Q: The target is a bacterial DUF86 domain-containing protein: MSESRIKIEKILQSIEDIEYILDTFNMKLTQAIEDKVVKPAIRMHLVKIAEQFAKLKEENAFKILENFSDQDLRGISAVRNYIAHDYDSVDDHIIEDTIRDDLPRIKHRAEELLKQQF

The starting binder is a nanobody: QVQLVESGGGLVQAGGSLTLSCVASGRSISDFTMGWFRQAPGKEREFVAAISRITGSTNYADSVKGRFTISRDDAKNTVYLQMNSLKPEETAVYYCAASKYYRAYPGARYYAYWGQGTQVTVSS

Predicted starting complex, target first:
């Protein structure tokens, strides 16, 4: 199994872990991103997703990366930077927008990519 | 929205083999990670094996590794469990299950759809 394939699988798994957390606690996303127990778990998975994409960039895996829109890749990187620098923020709409809008696109592209051999 | 029907259960002597089948209808199993669980009388339902959607990565309970093989045929909408070197303690009702998640989880809570079960009896 290629190193790039493993990273794509980890991205998919982390997205699904966020989905599982939301399903299990039966929380609306607006509640979950502010909840003392759930918020850190969601943020950890977002950082893990962003770090897999960063590793793909470090490896120059550009054929893999071009399967994702530049806007989505910049969005996930921005979310990681937001989390790293502003743990005390009271306005987490960027977290919400990423999970609501960007992650479904990223998930779909990761699933389509995994159907291929690479 | 997916219905699962197991078959292939029955009576077998210890050391024997059986193949279980699970046929899905309503939706394609290509959308699902598929699993097998079992439940002996008076015991909790336990994980046996699972096979992920997309890549076909597998996960097995330690007690069955090397003896059981899970496989899927998405074209026939069917998942299989090949059971070799069967032991009397493996007597149970075997259930097919489907999960929307990619990871082949060993926990029943991850599986939303379940079959009715097929009885496997292993005689000494």
């Amino acid at each position: 199994m290629s190193e790039s394939r493993i990273k794509i699988e980890k991205i998919l798994q982390s997205i699904e872990d966020i989905e599982y957390i939301l399903d299990t606690f039966n929380m609306k996303l607006t509640q979950a991103i502010e909840d003392k127990v759930v918020k850190p778990a969601i943020r950890m998975h977002l950082v893990k997703i962003a770090e897999q994409f960063a590793k793909l960039k470090e490896e120059n895996a550009f054929k893999i990366l071009e399967n994702f829109s530049d806007q989505d890749l910049r969005g996930i990187s921005a979310v990681r930077n937001y989390i790293a620098h502003d743990y005390d923020s009271v306005d987490d709409h960027i977290i919400e927008d990423t999970i609501r809008d960007d992650l479904p696109r990223i998930k779909h592209r990761a699933e389509e990519l995994l159907k291929q051999q690479f | 929205q997916v219905q699962l029907v197991e078959s292939g259960g029955g009576l077998v002597q210890a050391g024997g083999s059986l193949t279980l089948s699970c046929v899905a209808s309503g939706r394609s199993i290509s959308d699902f990670t598929m699993g097998w669980f079992r439940q002996a009388p008076g015991k909790e339902r336990e994980f046996v094996a699972a096979i992920s959607r997309i890549t076909g990565s597998t996960n097995y309970a330690d007690s069955v590794k090397g003896r059981f093989t899970i496989s899927r045929d998405d074209a026939k909408n069917t998942v299989y469990l090949q059971m070799n070197s069967l032991k009397p303690e493996e007597t149970a009702v075997y259930y097919c299950a489907a999960s929307k998640y990619y990871r082949a989880y060993p926990g029943a809570r991850y599986y939303a759809y379940w079959g009715q079960g097929t009885q496997v009896t292993v005689s000494s």

Where is the site?

A: It lies on target helices, covering R5, E9, L12, Q13, E16, D17, E19, Y20, D23, T24, E111, L114 and K115. All structures and binding effects here are predicted, not measured. Nanobody numbering is sequential, swaps are always in the binder, and each trial is compared with the baseline, the best design so far.

Q: The first trial is Y101R+Y105F, in CDR3. Y101 rests against target E16 and Y20 and hydrogen-bonds to D23, while Y105 bonds to target D17. What happens?

A: Predicted binding is weaker, and the binder cannot be placed reliably. Removing both hydroxyls may cost the bonds to those aspartates, though neither swap is tested alone.

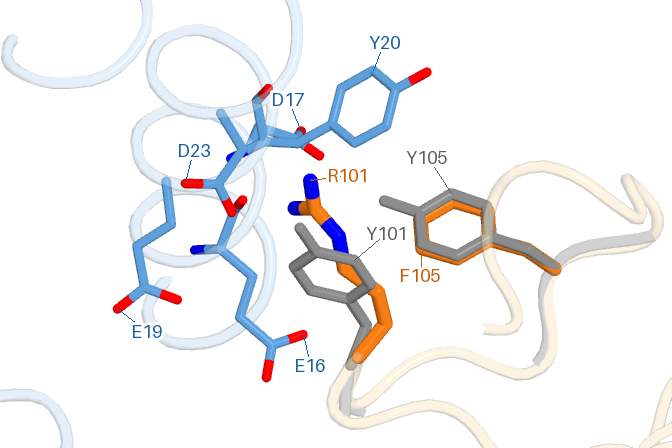
Y101R+Y105F laid onto the baseline pose near target E16, D17, Y20 and D23, with old side chains gray, new ones orange and target residues blue. Only one of the repeated predictions is pictured each time, with dashes for its possible hydrogen bonds; the description keeps to bonds found in a majority of the models.

Q: What about I54T+Y101F? I54, in CDR2, lies against target E111, L114 and K115, and Y101 bonds to target D23.

A: Predicted affinity decreases, with the pose uncertain. Threonine offers less nonpolar surface and phenylalanine lacks the hydroxyl; either could matter.

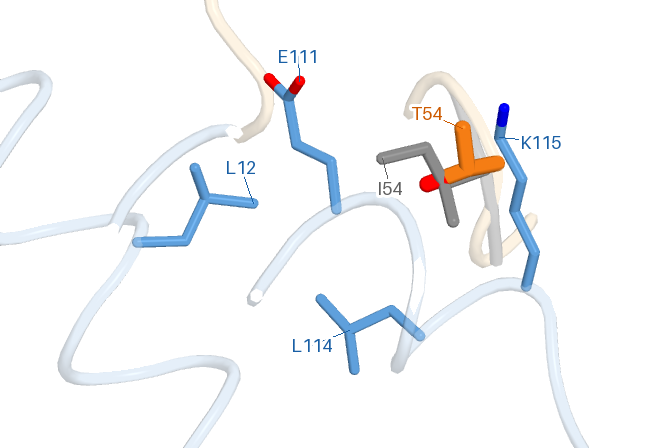
I54T laid onto the baseline pose beside target E111, L114 and K115.

Q: I54L+Y102I changes that same isoleucine, plus Y102, which touches target E9 and L12, bonds to E9 and makes a backbone hydrogen bond with E16. The result?

A: It scores below the baseline and has no dependable pose. Both replacements are hydrophobic, so shape or lost polar bonding may be responsible.

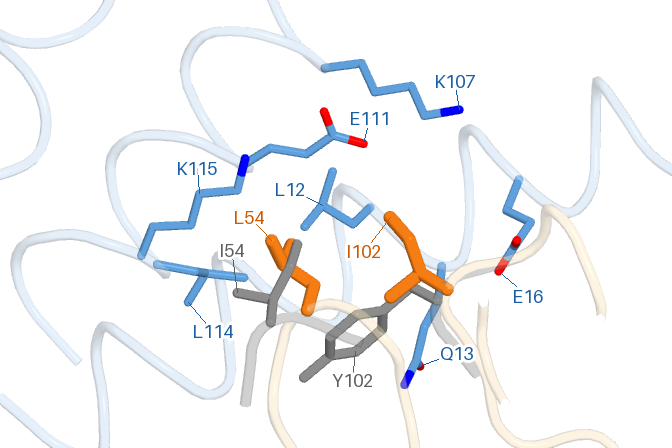
Y102I and I54L with target L12, E16, E111 and L114.

Q: Y102N+R103Q replaces that tyrosine and its neighbor R103, which touches and hydrogen-bonds to target Q13. How does it compare?

A: Predicted binding is essentially unchanged, so the baseline stays. N102 gives up target E9 but still touches L12 and bonds to E16 and E111. Q103 touches target Q13 without bonding. Binder R53 loses its salt bridge to target E16, but also an unfavorable closeness to K107. These changes plausibly cancel.

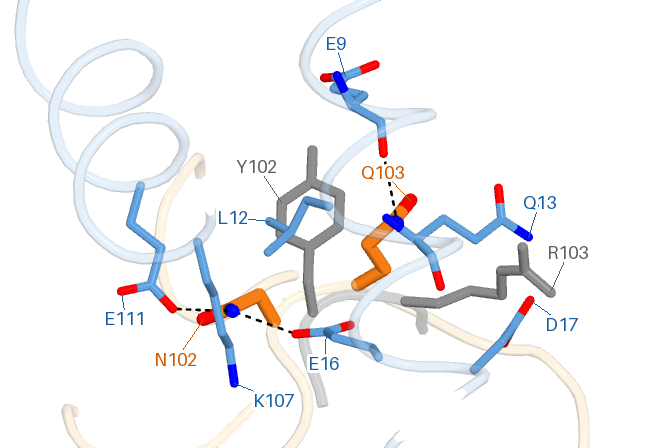
Y102N+R103Q among target E9, L12, Q13, E16 and E111.

Q: I54W+Y102W puts tryptophans where I54 meets target L114 and Y102 meets target E9 and L12. What follows?

A: The pair is predicted to weaken binding, and no clear pose emerges. One or both rings may be too bulky.

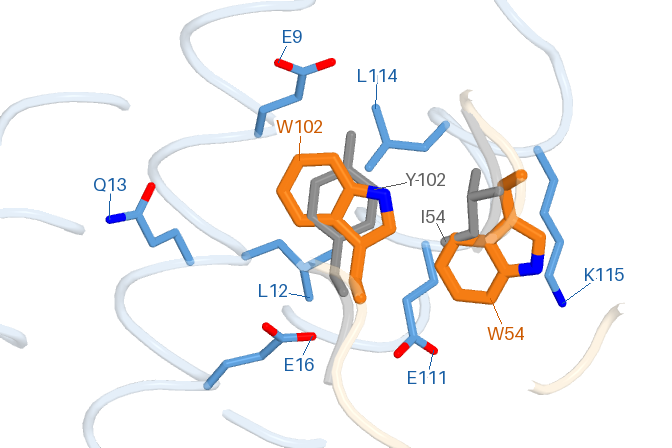
Y102W and I54W near target E9, L12, E111 and L114.

Q: And R53N+Y102N? R53, in CDR2, forms salt bridges with target E16 and E111 and sits near K107; Y102 bonds to target E9.

A: This is a predicted loss, with an unreliable pose. Since N102 is tolerated alongside Q103, suspicion falls on removing the positive charge at 53, though that swap is not isolated.

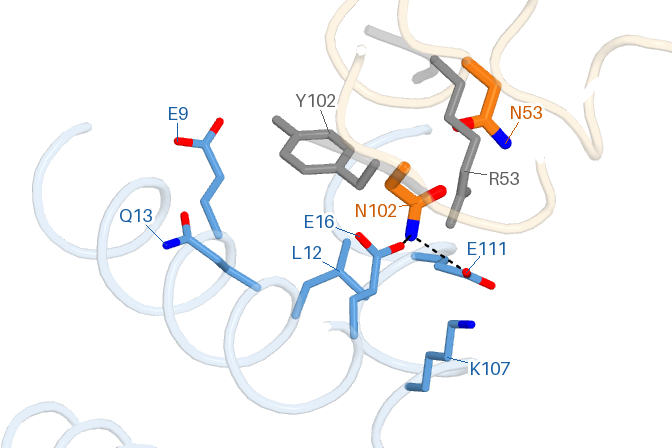
Y102N and R53N near target E9, E16, K107 and E111.

Q: What does R103W do alone, replacing the arginine bonded to target Q13?

A: Predicted affinity increases, and this becomes the baseline. W103 keeps both the contact and a hydrogen bond with target Q13, and also reaches E9. Its broad ring probably covers more of the helix.

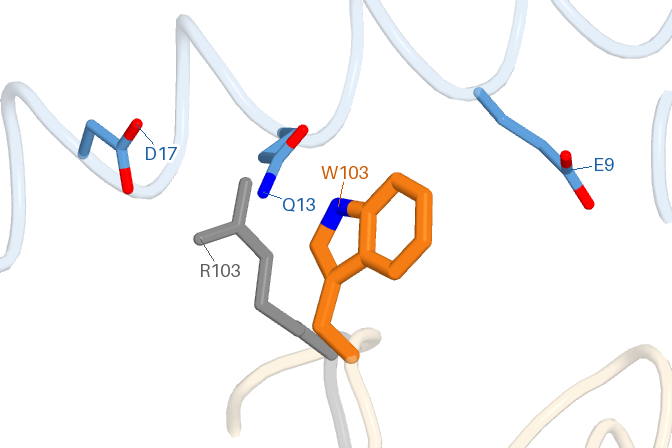
R103W beside target E9, Q13 and D17.

Q: Next is I29L+W103S. I29, in CDR1, has no lasting target contact, while W103 lies against target E9 and Q13. How does it fare?

A: Predicted binding is much weaker, with no trustworthy pose. Losing the ring's contacts could matter here, but this pair cannot separate that from an effect on CDR1.

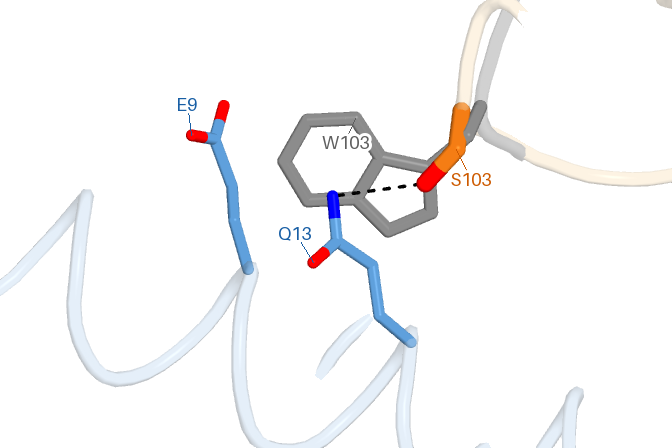
W103S beside target E9 and Q13.

Q: What of I54F+T55D, where I54 sits against target E111, L114 and K115, and T55 touches target R5?

A: It scores far below the baseline, and its placement is uncertain. Aspartate might seem suited to target R5, but acidic E9 and E111 are nearby, and phenylalanine may crowd the isoleucine's spot.

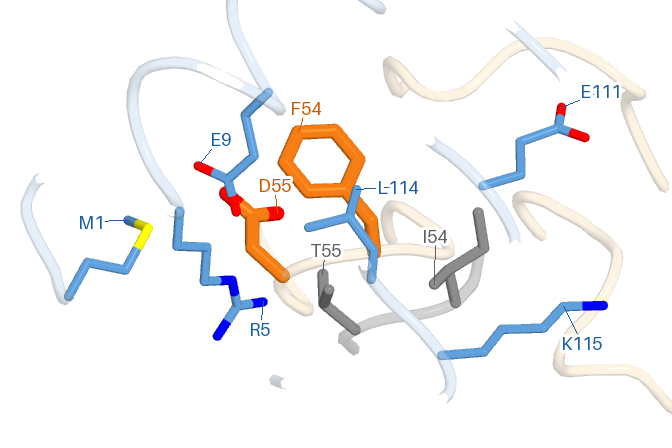
I54F+T55D near target R5, E9, E111 and L114.

Q: Y101F+Y110D alters two CDR3 tyrosines that touch target Y20, with Y101 also touching E16. What is predicted?

A: A large loss, without a reliable pose. Aspartate brings negative charge toward an already acidic helix, which may be unfavorable, but the missing hydroxyl at 101 could contribute.

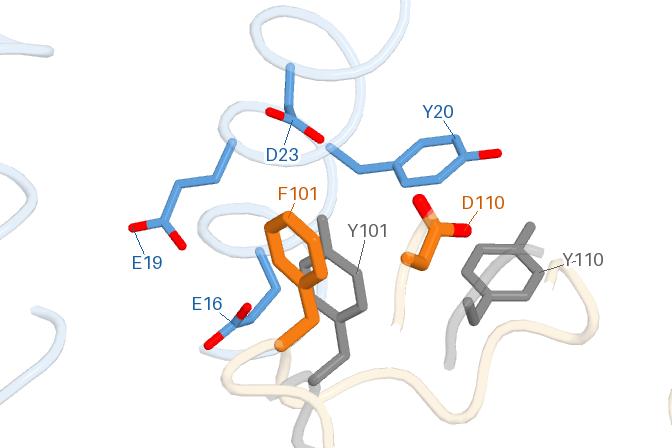
Y101F+Y110D near target E16, E19, Y20 and D23.

Q: How about I54V+Y101P, at the contacts with target L114 and Y20 respectively?

A: Predicted affinity decreases sharply, leaving the pose in doubt. Valine shortens a nonpolar contact, while proline removes a ring and may distort CDR3.

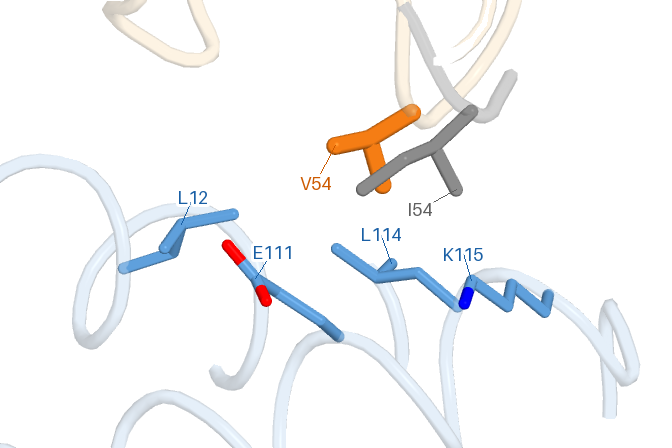
I54V laid onto the baseline pose beside target E111, L114 and K115.

Q: Y102L is a single swap. In this baseline Y102 touches target E9, L12 and L114 and bonds to E9 and E16. The outcome?

A: It is predicted to weaken binding greatly, and the binder has no settled placement. Leucine's side chain cannot hydrogen-bond, whereas tyrosine and the tolerated asparagine both reach target glutamates. Polar bonding therefore seems to matter here.

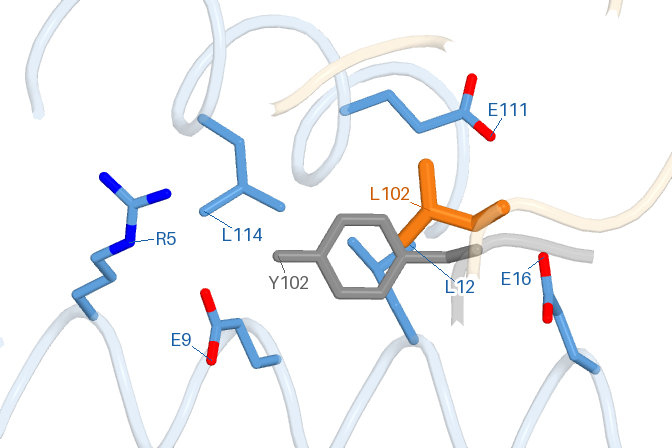
Y102L among target E9, L12, E16 and L114.

Q: What about W103S by itself, removing the ring from target E9 and Q13?

A: It scores far below the baseline, with no dependable pose. The earlier large loss thus does not require I29L. In this sequence, serine apparently cannot make up for the ring's contacts.

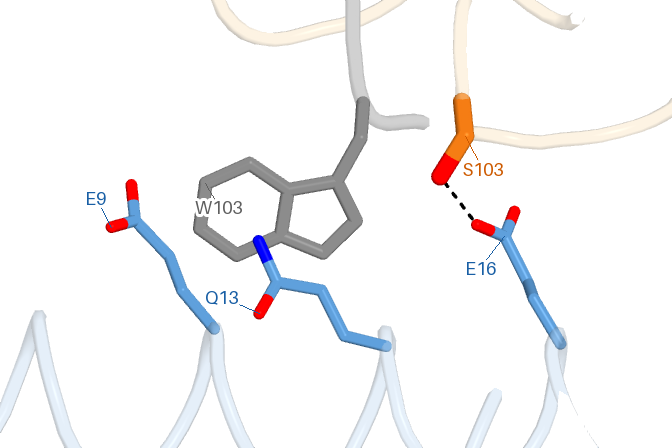
W103S near target E9, Q13 and E16.

Q: W103S+A112D combines that swap with one at A112, a CDR3 residue lacking steady target contact. What happens?

A: Predicted binding is stronger, and both swaps enter the baseline. S103 touches target Q13 and bonds to E16 through side chain and backbone. Binder S57 gains a bond to target E9, and binder Y105 now touches target Q13 and bonds to its backbone. Binder R53 moves away from target E16 and K107.

Since W103S alone is a large predicted loss, A112D makes the difference in this pairing. D112 has no steady target contact, so the contacts do not explain how; it may influence the loop's shape.

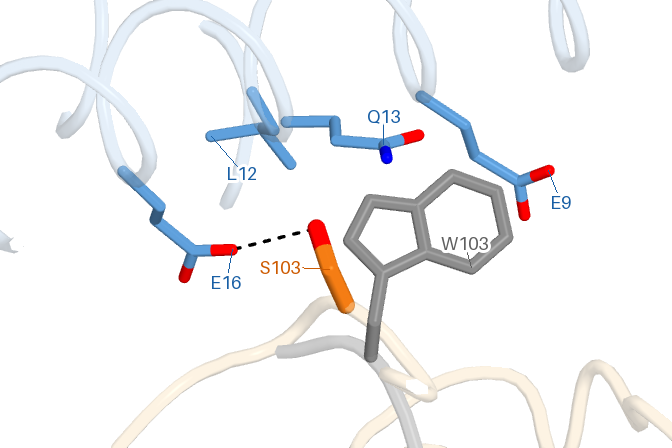
W103S with target E9, L12, Q13 and E16.

Q: In A104T+Y110F, A104 has no regular target contact and Y110 leans on target Y20. How does that go?

A: It brings a predicted gain and is carried forward. F110 still meets target Y20, suggesting the hydroxyl is dispensable, and T104 makes no steady contact. The contacts leave the gain unexplained, and neither swap can be credited alone.

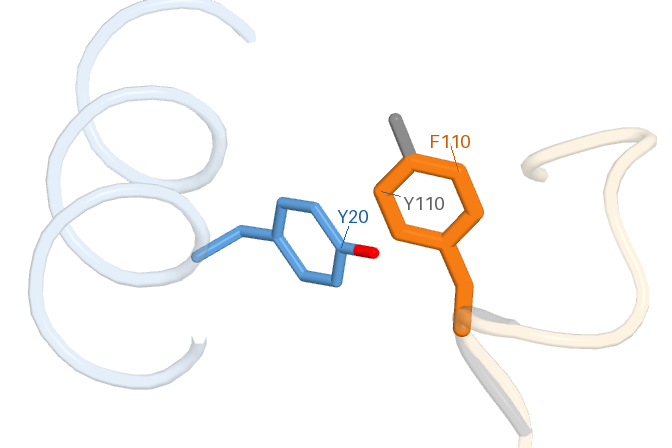
Y110F beside target Y20.

Q: And F32Y+F110A? F32, in CDR1, makes no consistent target contact, while F110 touches target Y20.

A: The pair scores above the baseline and replaces it. A110 still touches target Y20, and Y32 makes no steady contact. Binder Y105 gains contact with target Y20 and a bond to the backbone of E16. Binder S57 loses a bond to target R5, and binder S103 its contact with target Q13. The smaller residue at 110 may let Y105 settle closer, though F32Y could contribute.

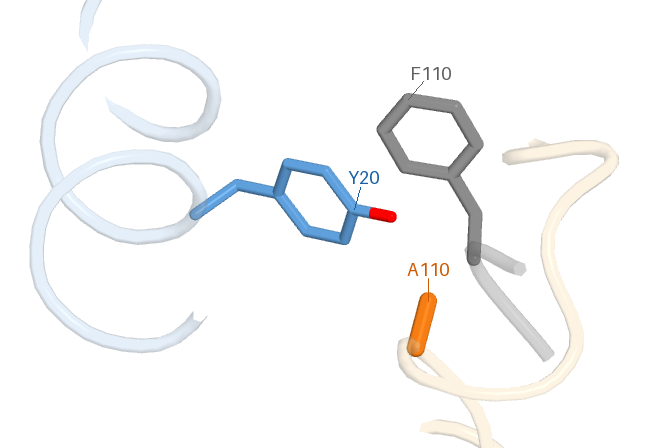
F110A beside target Y20.

Q: Y101L+Y102M replaces the tyrosines that cover target L12, E16, Y20 and L114 and bond to D23 and E9. What results?

A: Predicted affinity decreases steeply, and the pose is unreliable. Two rings and their hydroxyls go at once, probably sacrificing both close fit and bonds to the target's acids.

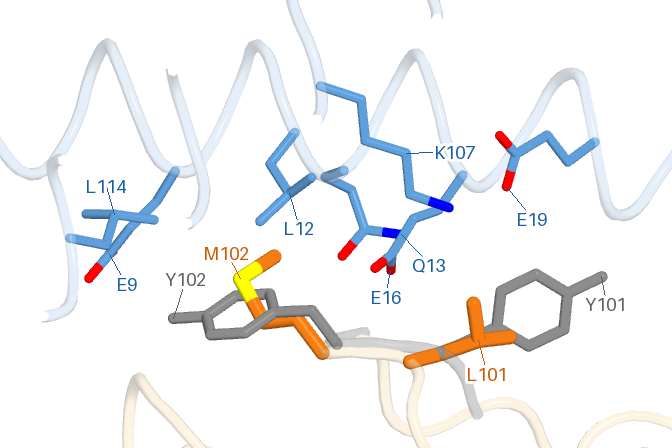
Y102M and Y101L near target E9, L12, E16 and L114.

Q: What about K100R+S103G? K100 forms a salt bridge with target D23, and S103 bonds to target E16.

A: Predicted binding is far weaker. R100 keeps the charge but has no steady target contact, G103 retains only the backbone bond to target E16, and binder T55 loses touch with target L114. Arginine's geometry may fit poorly, and glycine may loosen the loop; their shares are unknown.

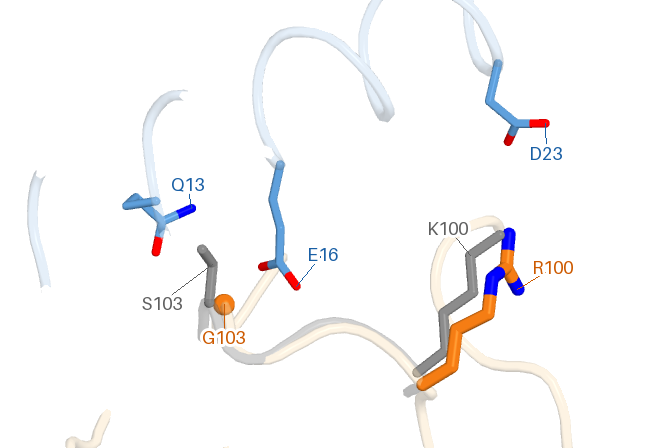
S103G and K100R near target Q13, E16 and D23.

Q: Which design is best overall?

A: The one from the F32Y+F110A trial, which scores far above the start and has a confidently predicted interface. Relative to the start, it carries F32Y+R103S+A104T+Y110A+A112D: QVQLVESGGGLVQAGGSLTLSCVASGRSISDYTMGWFRQAPGKEREFVAAISRITGSTNYADSVKGRFTISRDDAKNTVYLQMNSLKPEETAVYYCAASKYYSTYPGARAYDYWGQGTQVTVSS

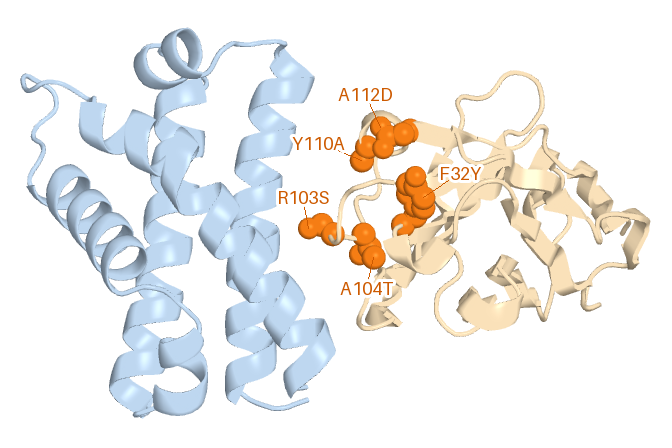
The final complex, with the target pale blue, the binder pale orange and side chains that differ from the start as orange spheres.

Q: What does this target want from a binder?

A: The predictions favor positive charges and hydrogen-bond donors facing its acidic helices. Binder R53 pairs with target E111 and binder K100 with target D23. The binder's Y101, Y102 and Y105 lay rings against the surface while bonding to target D23, E9 and D17 respectively. Binder I54 supplies a medium-sized nonpolar side chain at target L114, with binder T55 beside it.

At binder position 103, the predictions favor serine bonding to target E16 when D112 accompanies it, and tryptophan otherwise. Position 110 needs no ring, as alanine suffices against target Y20.

They argue against purely nonpolar replacements at 102 and against S103 without D112. Changing 53, 54, 100, 101 or 105, or putting aspartate at 55 or 110, also accompanies predicted losses, though that evidence comes only from paired swaps.